Side-chain replacements in a minibinder against a DUF3037 domain-containing protein

The starting design was an 82-residue helical minibinder that rested its first two helices against the target, a DUF3037 domain-containing protein. All structures and binding outcomes described here were computed, and none was checked by experiment.

Target sequence: MSDKFLYEYAVLRIVPRVEREEFINAGVVLYCPSRGFLSCCIELDPQRLRALCAETDPAEVQAYLDAFRQICVGNRQCGSPIAALPAASRFRWLTATRSTVLQTSRVHPGFCTDPGETLRMLFEQQVK

Starting binder sequence: NSLKKLLKAFFFKRLAQFKELFERFGGDKELIDAYFKYMEEEMKEIIELIEEDSDDDDDDEELIKEIKKAFKKMKKYFKKNR

This is the structural model for those sequences.
């Protein structure tokens, strides 16, 4: 294990009632610039969402998560001009502080040897 | 224009994240040095994007100056507080 690469990650949060600041974790986004890696793992748990806020429409929440994923992968046809920007800019937009139903944690840095494996590990630890 | 303003805002947010990171992890010099090098490359990339979208050269020069000044100020902060 001789090579390691700086990464940054954030946890995706579903905040059904923004003013209450209550949330569940629904994914992880990870950026590793030296490896050209920007990807996310997303999973909405309907039981946790319902327990937190039964009035929330899971399909509406999933639409937010789907839009996040499209920007993350850089799909220019998703309707957001952010999707056409370089990966660094897309990551900064995705992890910017917001007062919406879909938010992220603050960014956490680290070193990894395999950003894909690190993303999967963080997803298991933070979301499952 | 609105894209250039957005790029500036996101670069400044990343500088704030770096300052927070330094306050949390300042003892990990390897991590901080790697993050600083990344931030320098990001600044160069953002400036290049601003220059490529040149519809108002006067606004571009001032925007680029603000970005460079903010990075230089953080670089001094990093060296002073290591």
């Amino acid at each position: 294990m001789s090579d390691k690469f700086l990464y940054e990650y954030a946890v995706l949060r579903i905040v059904p009632r923004v003013e209450r600041e209550e949330f569940i974790n629904a994914g992880v986004v990870l950026y590793c610039p030296s490896r050209g890696f920007l990807s996310c793992c997303i999973e909405l748990d309907p039981q946790r969402l319902r327990a937190l806020c039964a009035e929330t429409d899971p399909a509406e929440v999933q639409a937010y998560l789907d839009a996040f994923r499209q920007i993350c992968v850089g799909n220019r046809q998703c309707g957001s001009p952010i999707a056409a920007l370089p990966a660094a800019s897309r990551f900064r937009w995705l992890t910017a502080t917001r007062s919406t139903v879909l938010q992220t944690s603050r960014v956490h840095p680290g070193f990894c040897t395999d950003p894909g494996e690190t993303l999967r590990m963080l997803f298991e630890q933070q979301v499952k | 224009n609105s894209l250039k303003k957005l790029l500036k805002a996101f670069f400044f947010k990343r500088l704030a994240q770096f300052k927070e990171l330094f306050e949390r992890f300042g003892g990990d010099k390897e991590l901080i040095d790697a993050y600083f090098k990344y931030m320098e490359e990001e600044m160069k990339e953002i400036i290049e994007l601003i220059e490529e979208d040149s519809d108002d050269d006067d606004d571009d020069e001032e925007l680029i100056k603000e970005i460079k000044k903010a990075f230089k100020k953080m670089k001094k902060y990093f060296k002073k507080n290591r």

On the binder's first helix, Phe10 lay against target Arg92, Lys13 hydrogen-bonded to Thr97, and Leu21 touched Pro109. Binder Arg14 and Glu20 formed salt bridges with target Glu8 and Arg106, respectively. On the second helix, Glu30, Leu31 and Ala34 gathered around target Phe111, while Glu30 and Glu42 paired with target Lys4 and Arg92. Binder Tyr35 hydrogen-bonded to target Glu8, and Tyr38 covered target Leu6, Tyr31 and Pro33. Each mutant was built from and compared with the best design so far, called the reference.

When A34V, E42K and L49Y were applied to the binder, predicted binding fell sharply. Ala34 had sat against target Phe111 and Glu42 had paired with target Arg92, whereas Leu49 had no steady contact. The mutant could not be placed reliably. A lysine facing Arg92 would turn attraction into repulsion, although no replacement could be blamed individually.

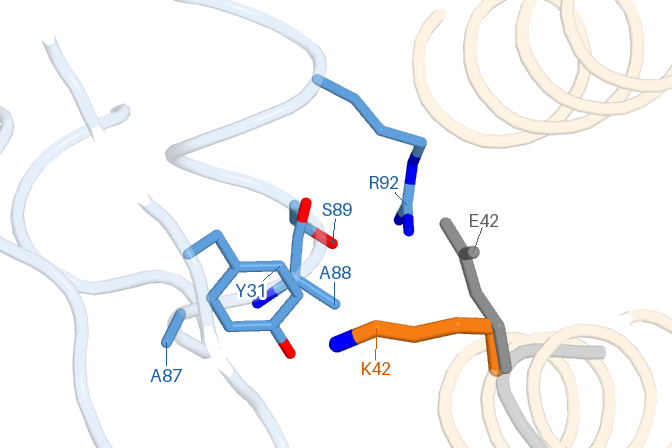
E42K laid onto the reference pose near target Tyr31, Ala88 and Arg92, with the old side chain gray, the new one orange and target residues blue. The close-ups each come from a single predicted structure, whose polar contacts are dashed; some don't hold up in repeat predictions, and the text doesn't count them.

Against the reference, the E30D mutant was predicted to bind much more weakly. Glu30 had both paired with target Lys4 and leaned on Phe111, and with aspartate no dependable complex emerged. Because the charge was unchanged, the shorter side chain probably lacked the reach for these interactions.

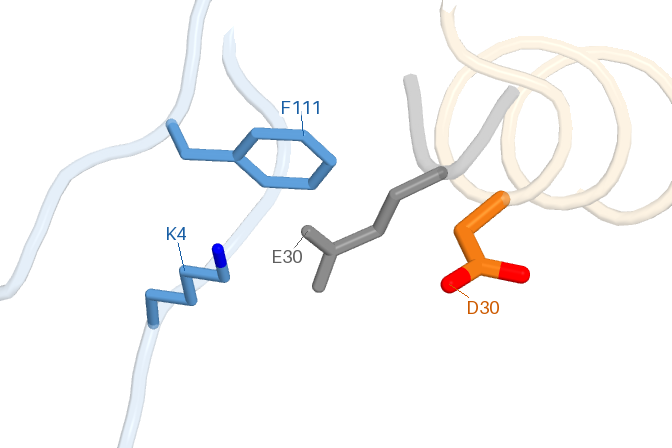
E30D overlaid on the reference pose, with target Lys4 and Phe111.

The L3F mutant showed poorer predicted binding. Leu3, near the start of the first helix, had no steady partner, while the phenylalanine reached target Leu85. This added hydrophobic contact did not explain the decline.

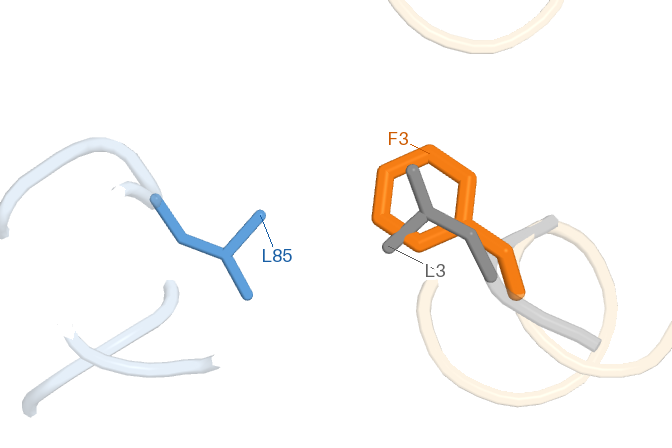
L3F beside target Leu85.

For F11Q, the prediction was a probable wash. Neither side chain at this first-helix position engaged the target steadily. The hydrogen bond from binder Lys13 to target Thr97 disappeared at no evident cost, and the starting design remained the reference.

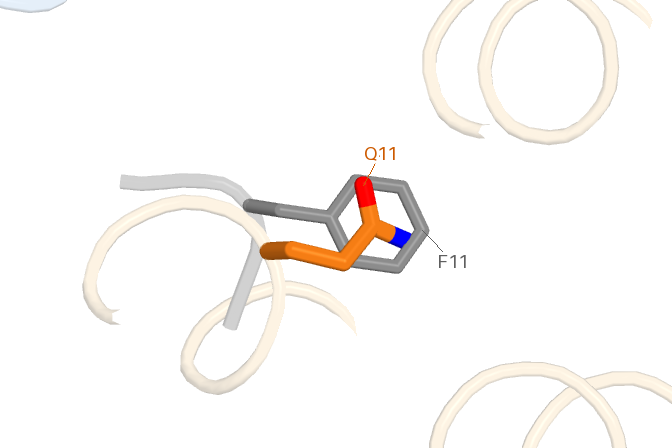
F11Q, with the earlier binder laid onto the mutant's pose and no target residue near enough to draw.

The next mutant combined A34R, E45Y and L49F, which greatly hurt predicted binding. Ala34 had touched target Phe111, Glu45 had only grazed Pro86 and Ala88, and Leu49 had no regular partner. The mutant's placement was uncertain. All three replacements added bulk to the second helix, so crowding was a plausible cause.

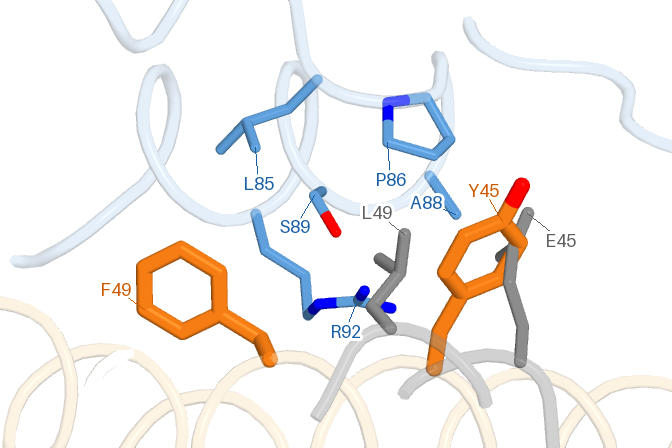
E45Y and L49F with target Leu85, Pro86, Ala88, Ser89 and Arg92.

R14K with E45K appeared to impair binding severely in the model, leaving no trustworthy arrangement of the two proteins. Arg14 had formed the salt bridge to target Glu8, and Glu45 had lain at the edge of the interface by Pro86. The first replacement kept its charge and the second reversed it, but their effects could not be separated.

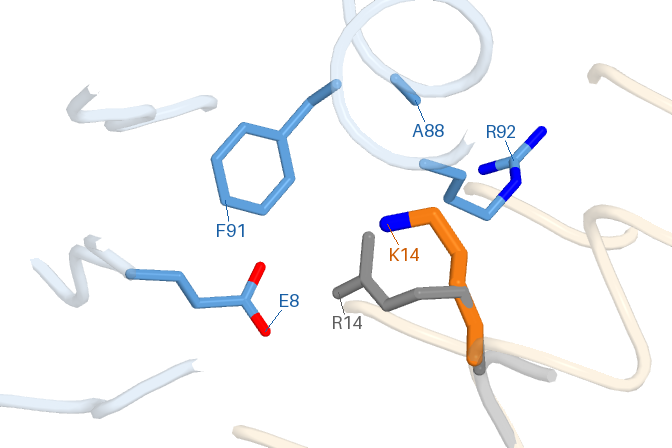
R14K superposed on the reference pose, with target Glu8, Ala88, Phe91 and Arg92.

With Y38Q applied, predicted binding went up, and this mutant became the reference. The glutamine, midway along the second helix, kept the contacts with target Leu6 and Pro33 but gave up Tyr31. Meanwhile, binder Phe10 moved from target Arg92 to Leu85 and Ser89, and binder Gln17 gained a hydrogen bond to Arg92. The slimmer side chain may have let the whole binder settle differently.

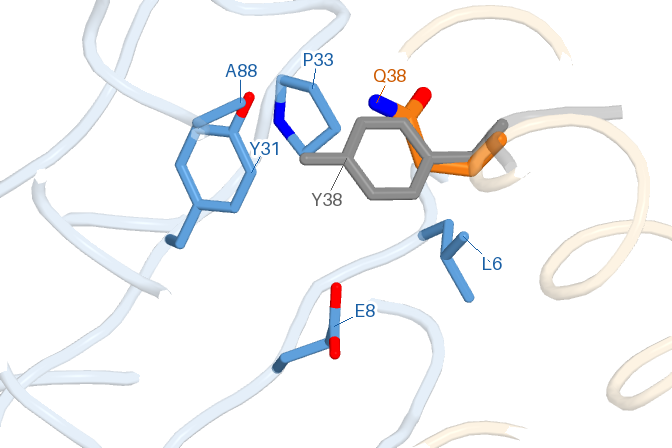
Y38Q among target Leu6, Glu8, Tyr31, Pro33 and Ala88.

The L15A mutant and the new reference were predicted to bind about equally. Neither leucine nor alanine at this first-helix position made a lasting target contact, which was consistent with the lack of effect. The replacement was not kept.

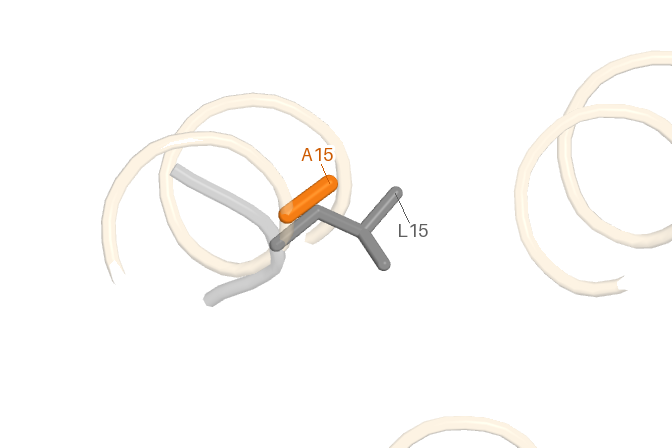
L15A, with no target residue close enough to be shown.

The mutant carrying L21Y, L31D and L49F showed far poorer predicted binding and had no well-defined position on the target. In the reference, Leu21 touched target Pro109, Leu31 covered Pro109, Gly110 and Phe111, and Leu49 now met Pro86. Burying an aspartate against the nonpolar patch under Leu31 would be costly, though either aromatic replacement might also have contributed.

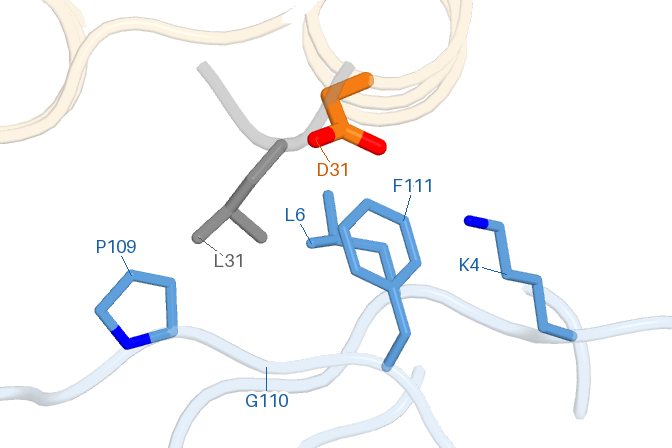
L31D with target Lys4, Leu6, Pro109, Gly110 and Phe111.

L6M was probably neutral for predicted binding and was not adopted at this stage. Methionine, also flexible and nonpolar, took over the leucine's contact with target Ile82. Elsewhere on the first helix, Gln17 gained a contact with target Val107 and Lys13 lost one with Ala96.

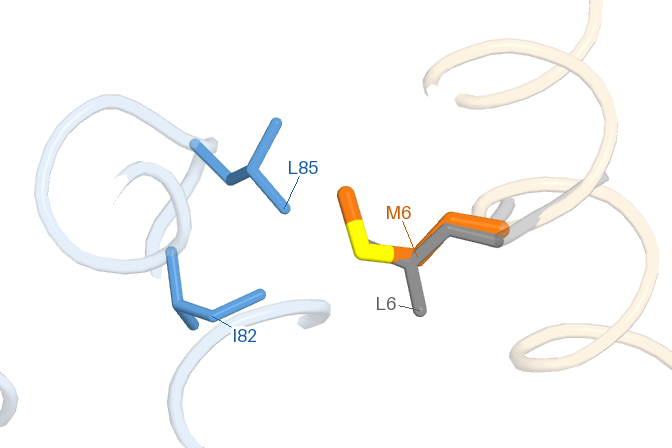
L6M next to target Ile82 and Leu85.

Another mutant carried Q17L, which did not appreciably change predicted binding. Gln17 had hydrogen-bonded to target Arg92 and Thr95, whereas leucine lay against Val107. Binder Lys13 again lost its contact with target Ala96. Nonpolar packing apparently made up for the hydrogen bonds, and glutamine was retained.

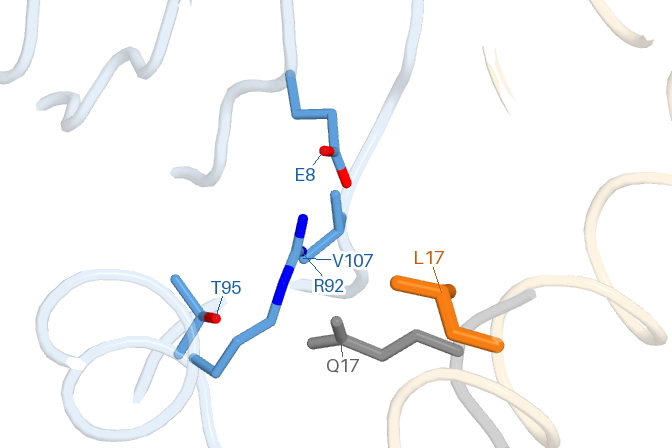
Q17L with target Glu8, Arg92, Thr95 and Val107.

Together, F10Y and L21R appeared to weaken modelled binding drastically, and no reliable complex was obtained. Phe10 had nestled among target Ile82, Leu85, Ser89 and Trp93, and Leu21 had rested on Pro109. Each replacement put a polar group into a largely nonpolar contact, so either could have been responsible.

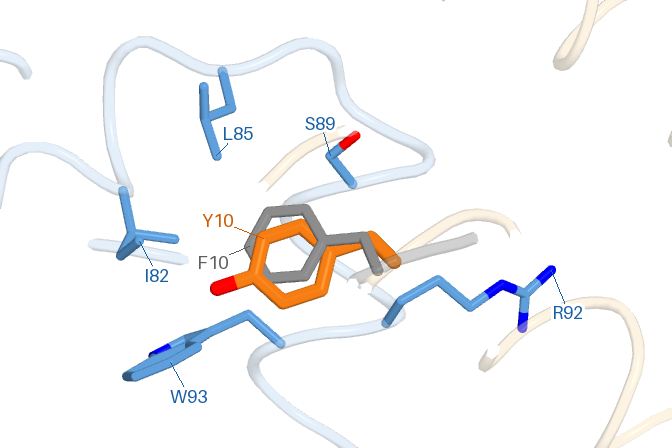
F10Y among target Ile82, Leu85, Ser89, Arg92 and Trp93.

When E20D was introduced, predicted binding stayed flat. The aspartate kept the salt bridge to target Arg106 but lost the glutamate's packing against it. Unlike position 30, this first-helix site tolerated the shorter acid, perhaps because the long arginine could adjust. The reference was unchanged.

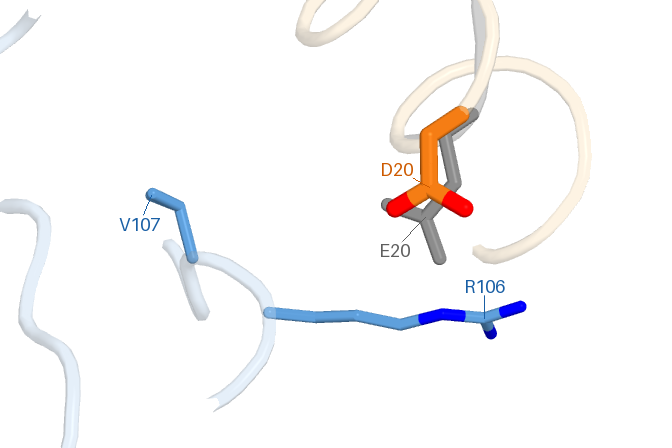
E20D beside target Arg106 and Val107.

Relative to the reference, the L31T mutant was expected to bind far more weakly. Leu31 had spanned target Pro109, Gly110 and Phe111, and the threonine mutant could not be positioned with confidence. This lone replacement suggested that the patch needed a sizeable hydrophobic side chain, in keeping with the earlier result involving aspartate.

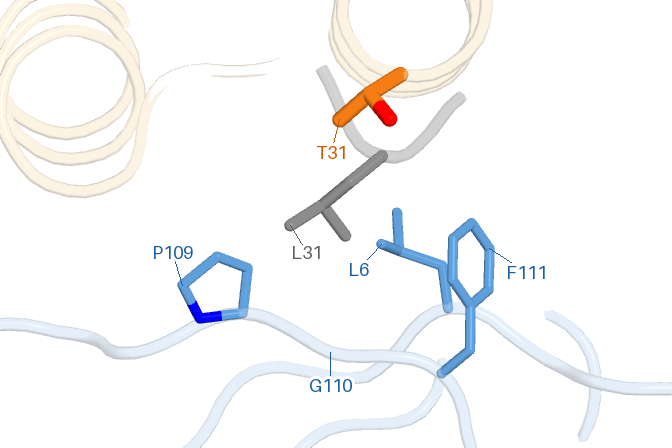
L31T set onto the reference pose, with target Leu6, Pro109, Gly110 and Phe111.

The mutant with L6Q, Y35Q and E45D showed a steep drop in predicted binding and lacked a credible bound arrangement. Binder Leu6 had touched target Ile82, Tyr35 had packed against and hydrogen-bonded to Glu8, and Glu45 had leaned on Pro86. All three replacements reduced the nonpolar surface available for packing, but their shares of the loss were unresolved.

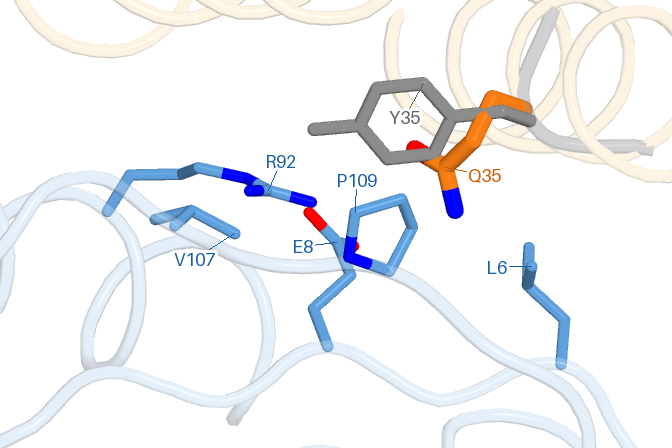
Y35Q placed on the reference pose, with target Leu6, Glu8, Arg92, Val107 and Pro109.

For R14K, E20D and L49M together, the predicted effect was probably negligible. Arg14 in this reference lay against the like-charged target Arg92; lysine stayed there but also paired with Glu8. Asp20 kept the bridge to target Arg106, and Met49 preserved the contact with Pro86. Binder Phe10 gained a contact with Arg92, while binder Phe25 lost one with Pro109. The mutant was not kept, but it cast suspicion on E45K in the earlier R14K pair, albeit in a different background.

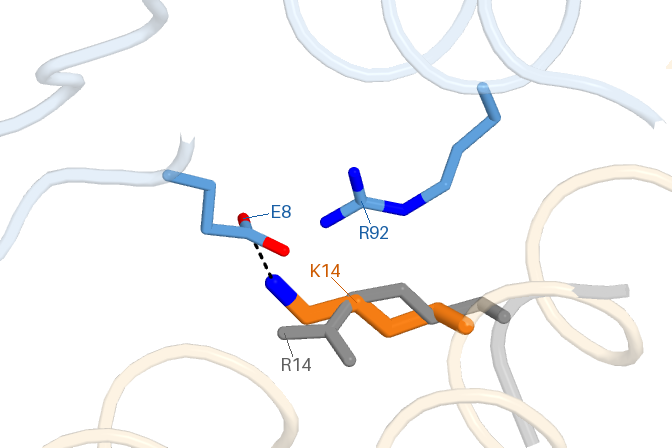
R14K with target Glu8 and Arg92.

A further mutant combined L21Q, Y35F and E45R, which badly hurt predicted binding and left its placement unresolved. Leu21 had contacted target Pro109, Tyr35 had engaged Glu8, and Glu45 had touched Pro86. Phenylalanine lacked the hydroxyl for the Glu8 hydrogen bond, and arginine reversed the charge at position 45. Either was a plausible cause, and L21Q could not be excluded.

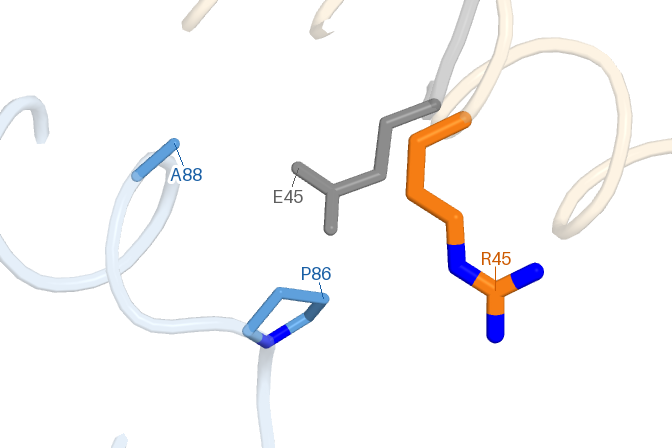
E45R overlaid on the reference pose, near target Pro86 and Ala88.

L6M, R14F and L21T together appeared to improve modelled binding, and all three entered the reference. Met6 still met target Ile82, Thr21 still met Pro109, and binder Gln17 added a contact with Val107. Phe14 lay against target Arg92 without the repulsion expected of arginine, and an aromatic ring can interact favorably with that cation. L6M alone had been neutral, but the gain could not be assigned to a single replacement.

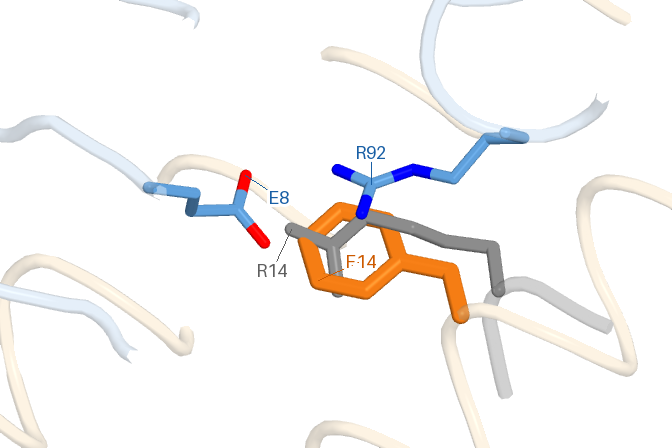
R14F beside target Glu8 and Arg92.

Once F10L and D57E were applied, predicted binding rose, and both were carried forward. Leu10 touched target Ser89, Arg92 and Trp93, as Phe10 had in the preceding reference. Position 57, on the third helix, made no steady target contact with either acid. A better fit of the smaller leucine was possible, but the unchanged contacts did not account for the gain.

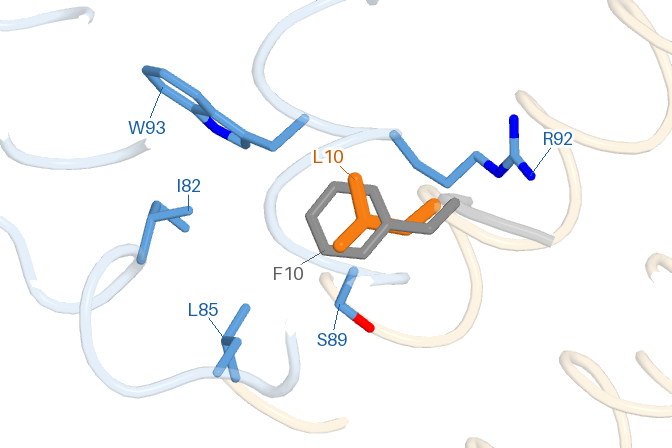
F10L among target Ile82, Leu85, Ser89, Arg92 and Trp93.

This mutant was the best design overall, carrying L6M, F10L, R14F, L21T, Y38Q and D57E. It had a confidently modelled interface and was predicted to bind far better than the starting design.

Final binder sequence: NSLKKMLKALFFKFLAQFKETFERFGGDKELIDAYFKQMEEEMKEIIELIEEDSDDEDDDEELIKEIKKAFKKMKKYFKKNR

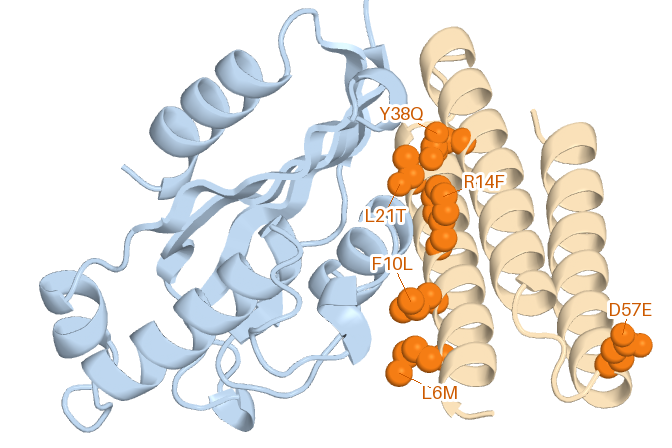
The whole final complex, with the target pale blue, the binder pale orange and side chains that differ from the start as orange spheres.

Overall, the predictions favored a second helix anchored by a long acid at binder position 30, reaching target Lys4 and Phe111, and by a substantial hydrophobic side chain at 31, covering Pro109 to Phe111. Glutamine was preferred to tyrosine at 38, over target Leu6 and Pro33. On the first helix, they favored nonpolar side chains at 6, 10 and 14 facing target Ile82, Trp93 and Arg92, with threonine at 21 on Pro109, although these gains came from combined replacements. Position 17 accepted glutamine or leucine, and position 20 accepted either acid opposite target Arg106.

The clearest changes to avoid were shortening Glu30, putting a small polar residue at 31 and, less severely, placing phenylalanine at 3. The predictions also favored keeping binder Ala34 on target Phe111, Tyr35 on Glu8, Glu42 on Arg92 and Glu45 on Pro86, and avoiding aromatic residues at 49, though those positions were changed only in combination.